# Designing a minibinder against a Clostridioides NlpC/P60 family protein

The target was an NlpC/P60 family protein from Clostridioides.

Target sequence: AKCPGTKIDGKTYTVTDRGGAIGLKNGVYRIDILMSSEKECNDFGRRKGTIIIGDGTGYTNVTGKAGTVIAEAKKHLGKPYKWGGNGPSNFDCSGLMVYCFKKVNVNLPRTSRQQATKGKKVEKNNLQAGDLVFFHNPISHVGLYIGNGEFIEAPTTGKNVRISKLSSRKDFNTARRVL

Starting binder sequence: QPRYFDQNGRELSDRTRRRFLALARRLARKTSDAESLLQMLEGFAMDEGLRNVSEASMPRVVADVRAQ

Predicted structure:
Amino acid sequence: AKCPGTKIDGKTYTVTDRGGAIGLKNGVYRIDILMSSEKECNDFGRRKGTIIIGDGTGYTNVTGKAGTVIAEAKKHLGKPYKWGGNGPSNFDCSGLMVYCFKKVNVNLPRTSRQQATKGKKVEKNNLQAGDLVFFHNPISHVGLYIGNGEFIEAPTTGKNVRISKLSSRKDFNTARRVL
Amino acid sequence: QPRYFDQNGRELSDRTRRRFLALARRLARKTSDAESLLQMLEGFAMDEGLRNVSEASMPRVVADVRAQ
Repeated sequence: AKCPGTKIDGKTYTVTDRGGAIGLKNGVYRIDILMSSEKECNDFGRRKGTIIIGDGTGYTNVTGKAGTVIAEAKKHLGKPYKWGGNGPSNFDCSGLMVYCFKKVNVNLPRTSRQQATKGKKVEKNNLQAGDLVFFHNPISHVGLYIGNGEFIEAPTTGKNVRISKLSSRKDFNTARRVL
Repeated sequence: QPRYFDQNGRELSDRTRRRFLALARRLARKTSDAESLLQMLEGFAMDEGLRNVSEASMPRVVADVRAQ
């Protein structure tokens, strides 16, 4: 049996079976602690620290301007793609970026090819949350890198704003850091 | 021959239709992936003066050029 969440100073988290992810608050590490019986929950008891809920949560702790842009983009998950869409009800790929980056006073140009000329070039292996990722040759698509190999995009007609895996793309072109 | 429409529901002129098809065929040589082709078409149609082509015509032309 699974026990209820265990409180550790400052935060309460639900214990998972295995694995760990890092939840960050004031520098405290988060730990997934597997407990499968009432005895294990009782033995765990009172401990200082952070208990991690679930897997793969590191990018939820992005701060600063990148965190603001990503939080804004996440508000639009599930909204329909619309060719030429500028938000807030629907977006095309580059329109989503224009809309979200305006929240941090960065005025991106309207098309993905124009956006790919801004900021500094970032190599794929140096991506950070908040970077723009561009696809196709010549460039015709853009997404917002959110860490852990994932990006948010307004993908194409008939689809909705979604989180996609960079590893599933064969057509990565370049990345840009404008923040 | 395939029919494509503008945003008002009117059939494209012969010139616009030829340019739209030519763009779609050119892009289809760069990828076998339908979603990638549609993304490219949507990106370049805006730059190529094809903004008046209806949104519904975009996936249609992709299907048509992929069929042959």

All structures and outcomes here were predicted computationally, and none was verified by experiment.

## Helix 2 and its neighbours

The first design, K30Q/E35M/Q39N, was predicted to diminish binding sharply relative to the starting binder. On binder helix 2, M35 still lay against target T156 but could not replace the glutamate's salt bridge to target R162. The shorter N39 kept hydrogen bonds to target H136 and H141 but no longer reached R169, while Q30 on helix 1 lost contact with target P138. Any of these losses could have contributed.

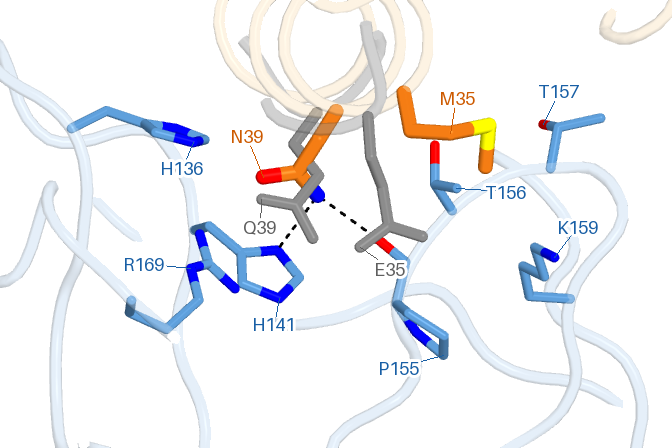
Q39N and E35M near target H136, H141, T156 and R169, with old side chains gray, new ones orange and target residues blue. The close-ups each come from a single predicted structure, whose polar contacts are dashed; a bond that most other predictions lack is treated as absent in the text.

E35K/Q39R/A45F, all on helix 2, also greatly diminished predicted binding, and the binder could not be placed reliably. Positive charges replaced the partners of target R162 and R169, making repulsion plausible. The phenylalanine may also have crowded target W83.

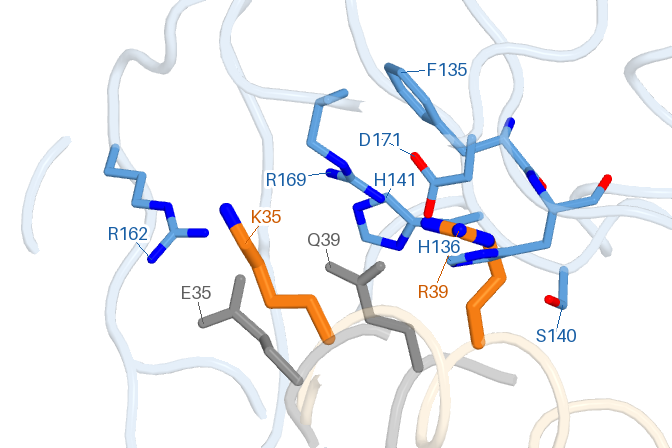
Q39R and E35K laid onto the earlier design's pose, near target H136, H141, R162 and R169.

The single substitution M46→Q was predicted to boost binding, and this design became the current lead. The helix 2 methionine had only grazed target W83, G84, D92 and T111, and glutamine merely brushed W83. An amide may suit this partly polar patch better, but no new contact explained the gain.

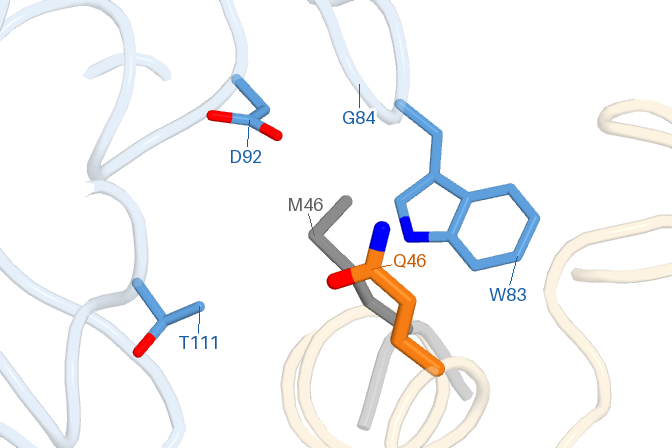
M46→Q beside target W83, G84, D92 and T111.

Against that lead, Q7D/E35L/L38I was predicted to diminish binding severely. Binder L35 stayed against target T156 but gave up the R162 salt bridge, and the branched I38 made only glancing contact with target T156. In a binder loop, D7 lost a faint contact with target W83. Again, a hydrophobic residue at position 35 accompanied a large loss.

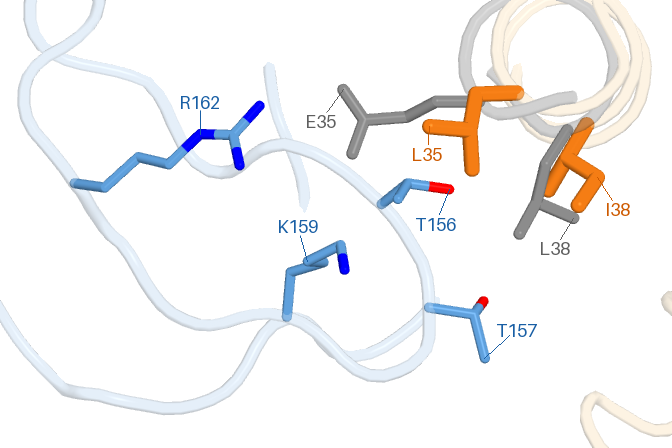
E35L and L38I near target T156, T157, K159 and R162.

Predicted binding was also greatly diminished by Q39K/E42V/E55P, which yielded no dependable placement. Binder Q39 had hydrogen-bonded to target H136, H141 and R169, and binder E42 to target Y81, T156 and T157. Lysine and valine were unlikely to reproduce those networks. Proline removed the partner of target K82 and may have disturbed helix 3.

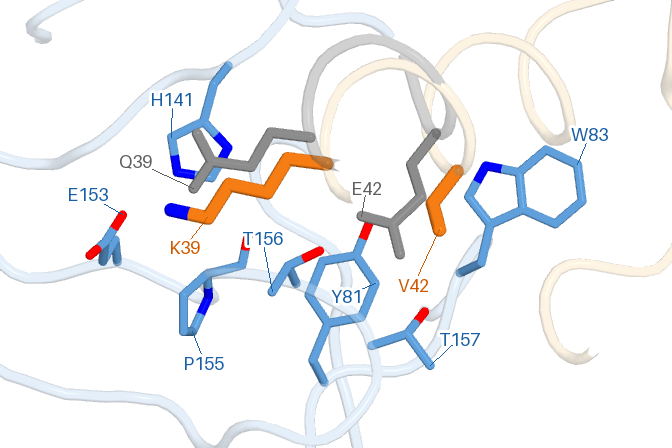
Q39K and E42V laid onto the earlier design's pose, near target Y81, W83, H141 and T156.

Shortening a helix 2 side chain with E48→D was predicted to diminish binding. Neither residue touched the target consistently, so direct contacts offered no explanation. Aspartate's weaker preference for helices was one possible cause.

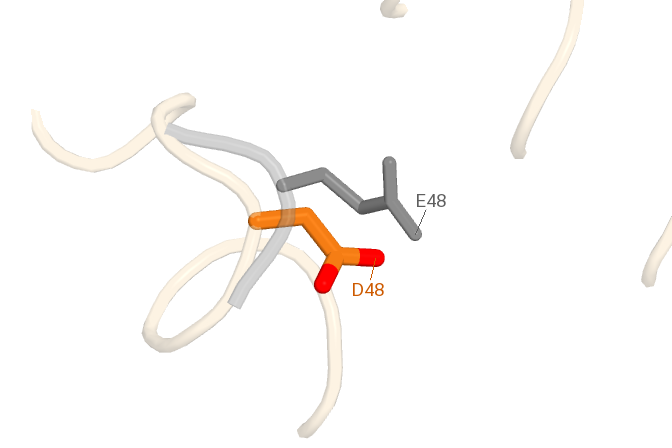
E48→D, with no target residue close enough to be drawn.

## Around target T156 and T157

On helix 3, P59→R was predicted to diminish binding steeply. Arginine rested against target T157 as proline had, without adding a hydrogen bond. The contacts did not account for so large a loss.

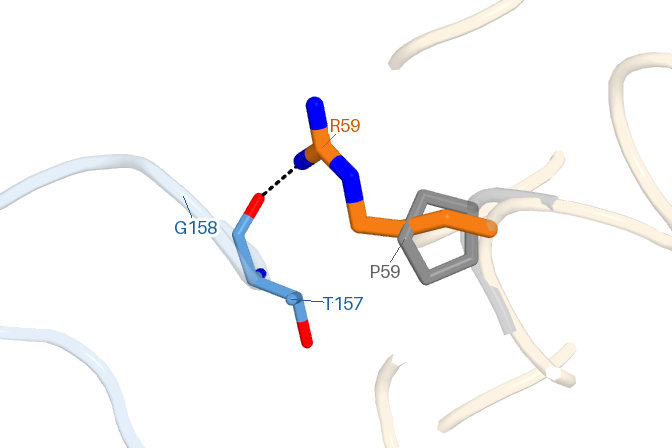
P59→R beside target T157 and G158.

With E35A/L38T/D47E, predicted binding was again much diminished. Binder A35 lost both T156 and R162 on the target, and the smaller T38 scarcely reached target T156. Farther along helix 2, E47 kept the salt bridge to target R113 and added packing, so the losses around target T156 seemed the likelier cause.

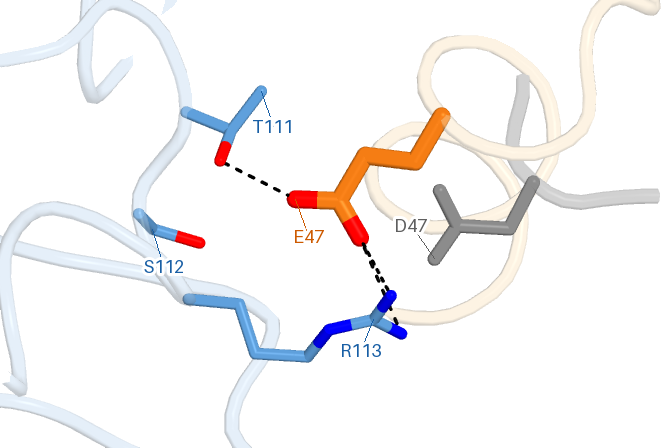
D47E near target T111, S112 and R113.

K30T/E35Y/M58F was predicted to diminish binding. Binder Y35 lay against target T156 and hydrogen-bonded to R162, perhaps a partial replacement for the salt bridge. Binder T30 made no lasting contact, while F58 on helix 3 took over methionine's packing against target W83. Their separate effects were unresolved.

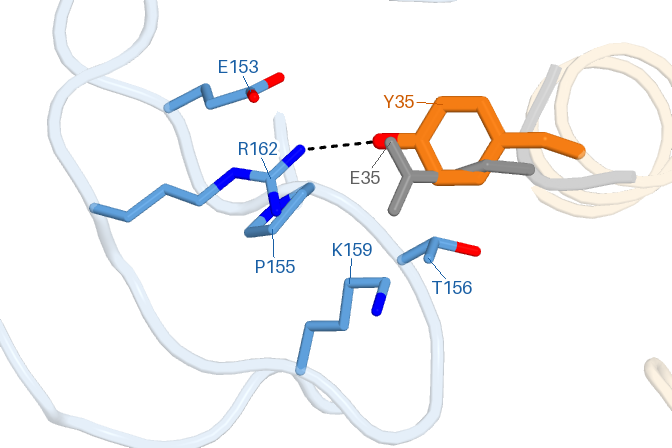
E35Y near target T156, K159 and R162.

A45V/D47Q/P59Q likewise diminished predicted binding. Binder V45 and Q59 preserved the contacts with target W83 and T157, respectively. Neutral Q47 reduced the salt bridge with target R113 to a hydrogen bond, possibly weakening attraction to that positive side chain.

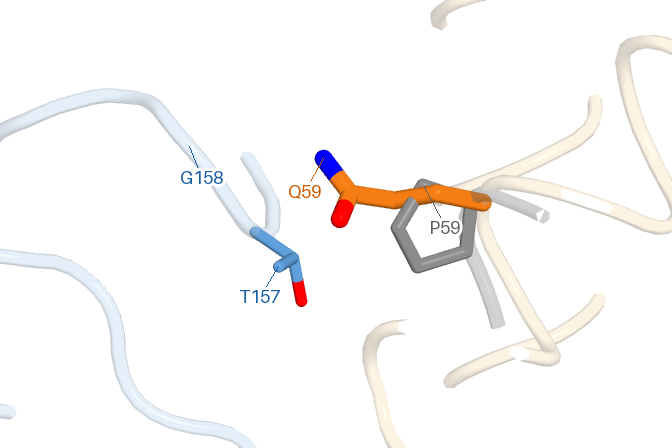
P59Q beside target T157 and G158.

## The target's arginines and binder helix 3

F44E/D47E/M58F was predicted to boost binding, and all three substitutions joined Q46 in the current lead. Binder F44 had lain against target R113, P138 and S140, whereas E44 formed a salt bridge with that arginine. Binder E47 now packed against it instead of bridging, and F58 maintained contact with target W83. Acidic side chains on successive helical turns may have suited the arginine, although no substitution could be credited alone.

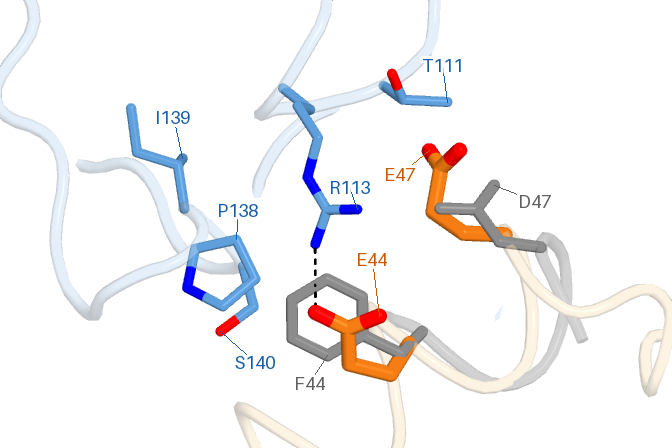
F44E and D47E near target T111, R113, P138 and S140.

In this new background, P59→R was predicted to diminish binding. Arginine now hydrogen-bonded to target T157, but binder E42 lost its backbone hydrogen bond to target W83, and binder E35 came away from target T156. Such shifts may have outweighed the new bond and the salt bridges gained elsewhere.

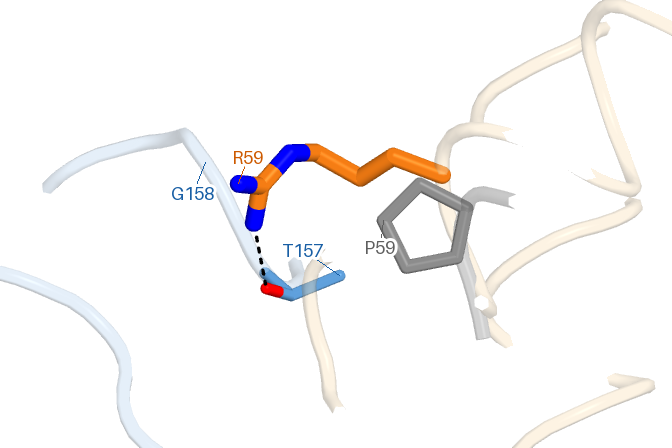
P59→R near target T157 and G158.

S36D/E55D/P59R boosted predicted binding and was carried forward as the current lead. On helix 2, D36 replaced serine's faint contacts with a salt bridge to target R169, despite lying near the negative target D171. On helix 3, D55 gave up the salt bridge to target K82 but kept hydrogen bonds to target T157 and the W83 backbone. Binder R59 also bonded to target T157. Because P59→R alone had set back the same lead, the benefit apparently depended on one or both aspartates.

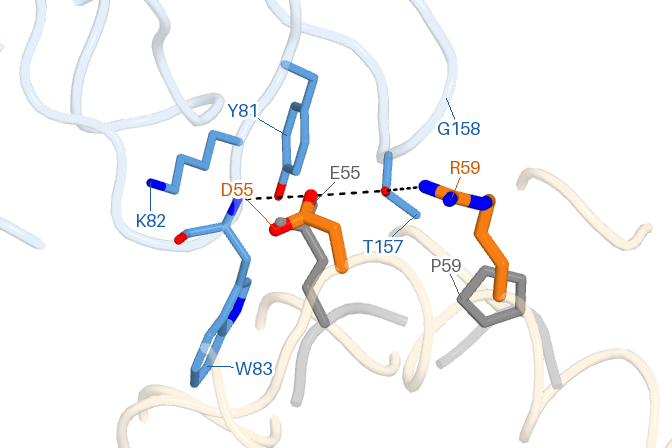
E55D and P59R near target K82, W83 and T157.

## The surface spanning target W83 and R113

E35L/E42I/R59K was predicted to diminish binding drastically, leaving no trustworthy model of the complex. Leucine could not form a salt bridge with target R162, nor could isoleucine supply the side-chain hydrogen bonds to target Y81 and T156. These losses seemed likelier causes than the conservative change at binder position 59.

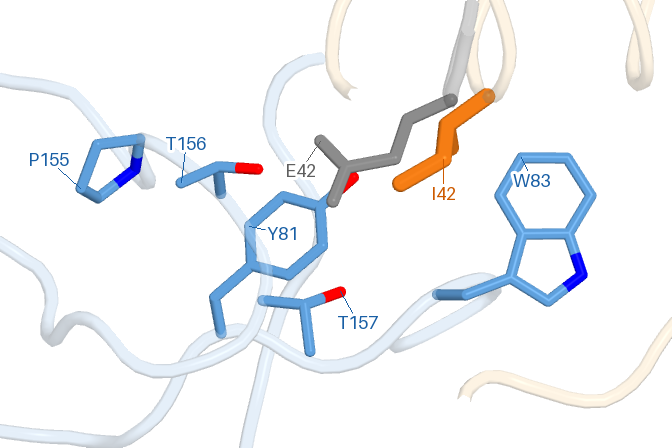
E42I with target Y81, W83, P155, T156 and T157.

On its own, E44→W strongly diminished predicted binding. Tryptophan settled against target P138 and sacrificed the salt bridge to R113, while binder V53 lost contact with target W83. This suggested that charge pairing served position 44 better than aromatic bulk.

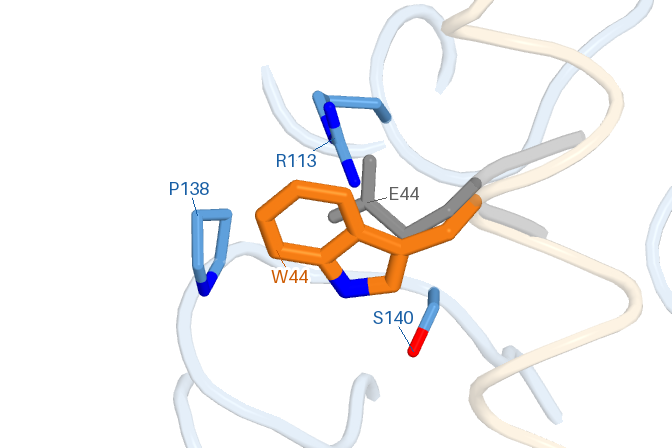
E44→W near target R113, P138 and S140.

F58→W left predicted binding essentially unchanged, so the lead retained phenylalanine. The larger ring reached target T157 as well as W83, but binder Q7 and A45 lost their contacts with target W83. Gains and losses across the interface may have cancelled.

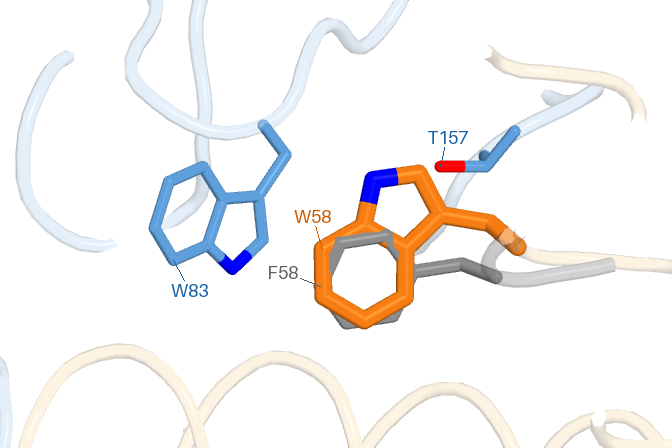
F58→W beside target W83 and T157.

G43A/E47D/D55E was predicted to diminish binding heavily. Binder A43 pressed against target S140, D47 exchanged a hydrogen bond to target T111 for a salt bridge to R113, and binder E55 no longer packed against target W83. Binder Q46 also lost a hydrogen bond it had acquired with target D92. Since D47 and E55 had both appeared in earlier leads, crowding by the added methyl group was plausible, though it was not tested alone.

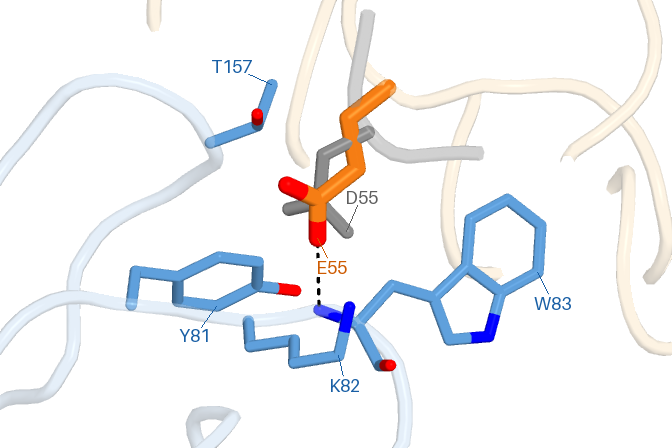
D55E near target Y81, K82, W83 and T157.

## The whole interface

The best design came from the S36D/E55D/P59R step and carried S36D/F44E/M46Q/D47E/E55D/M58F/P59R in all. Together, these substitutions were predicted to boost binding greatly over the start, with a confidently modelled interface.

Final binder sequence: QPRYFDQNGRELSDRTRRRFLALARRLARKTSDAEDLLQMLEGEAQEEGLRNVSDASFRRVVADVRAQ

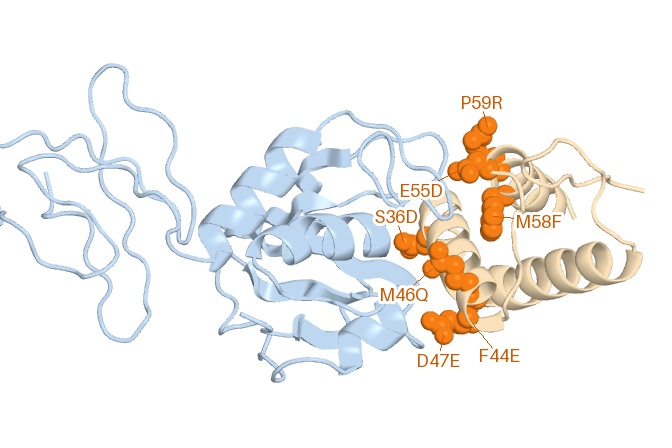
The final complex, with the target pale blue, the binder pale orange and side chains that differ from the start as orange spheres.

The predictions favored a largely polar, acidic face on binder helix 2. It offered E35 to target R162, D36 to target R169, and E44 and E47 to the patch around target R113. Binder Q39 supplied an amide long enough to reach target H141 and R169, while binder E42 bonded to target Y81, W83, T156 and T157. Glutamine was preferred to methionine at position 46.

Packing complemented these bonds, with binder L38 against target T156 and binder A45, V53 and F58 around target W83. Position 58 accepted either phenylalanine or tryptophan, whereas R59 was favored only alongside D36 and D55.

The predictions argued against aromatic bulk at binder position 44 and aspartate at 48. Every design that replaced binder E35, L38, Q39, E42, G43 or A45 also fared worse, so these appeared safest left alone, although each was changed only in combination with other substitutions.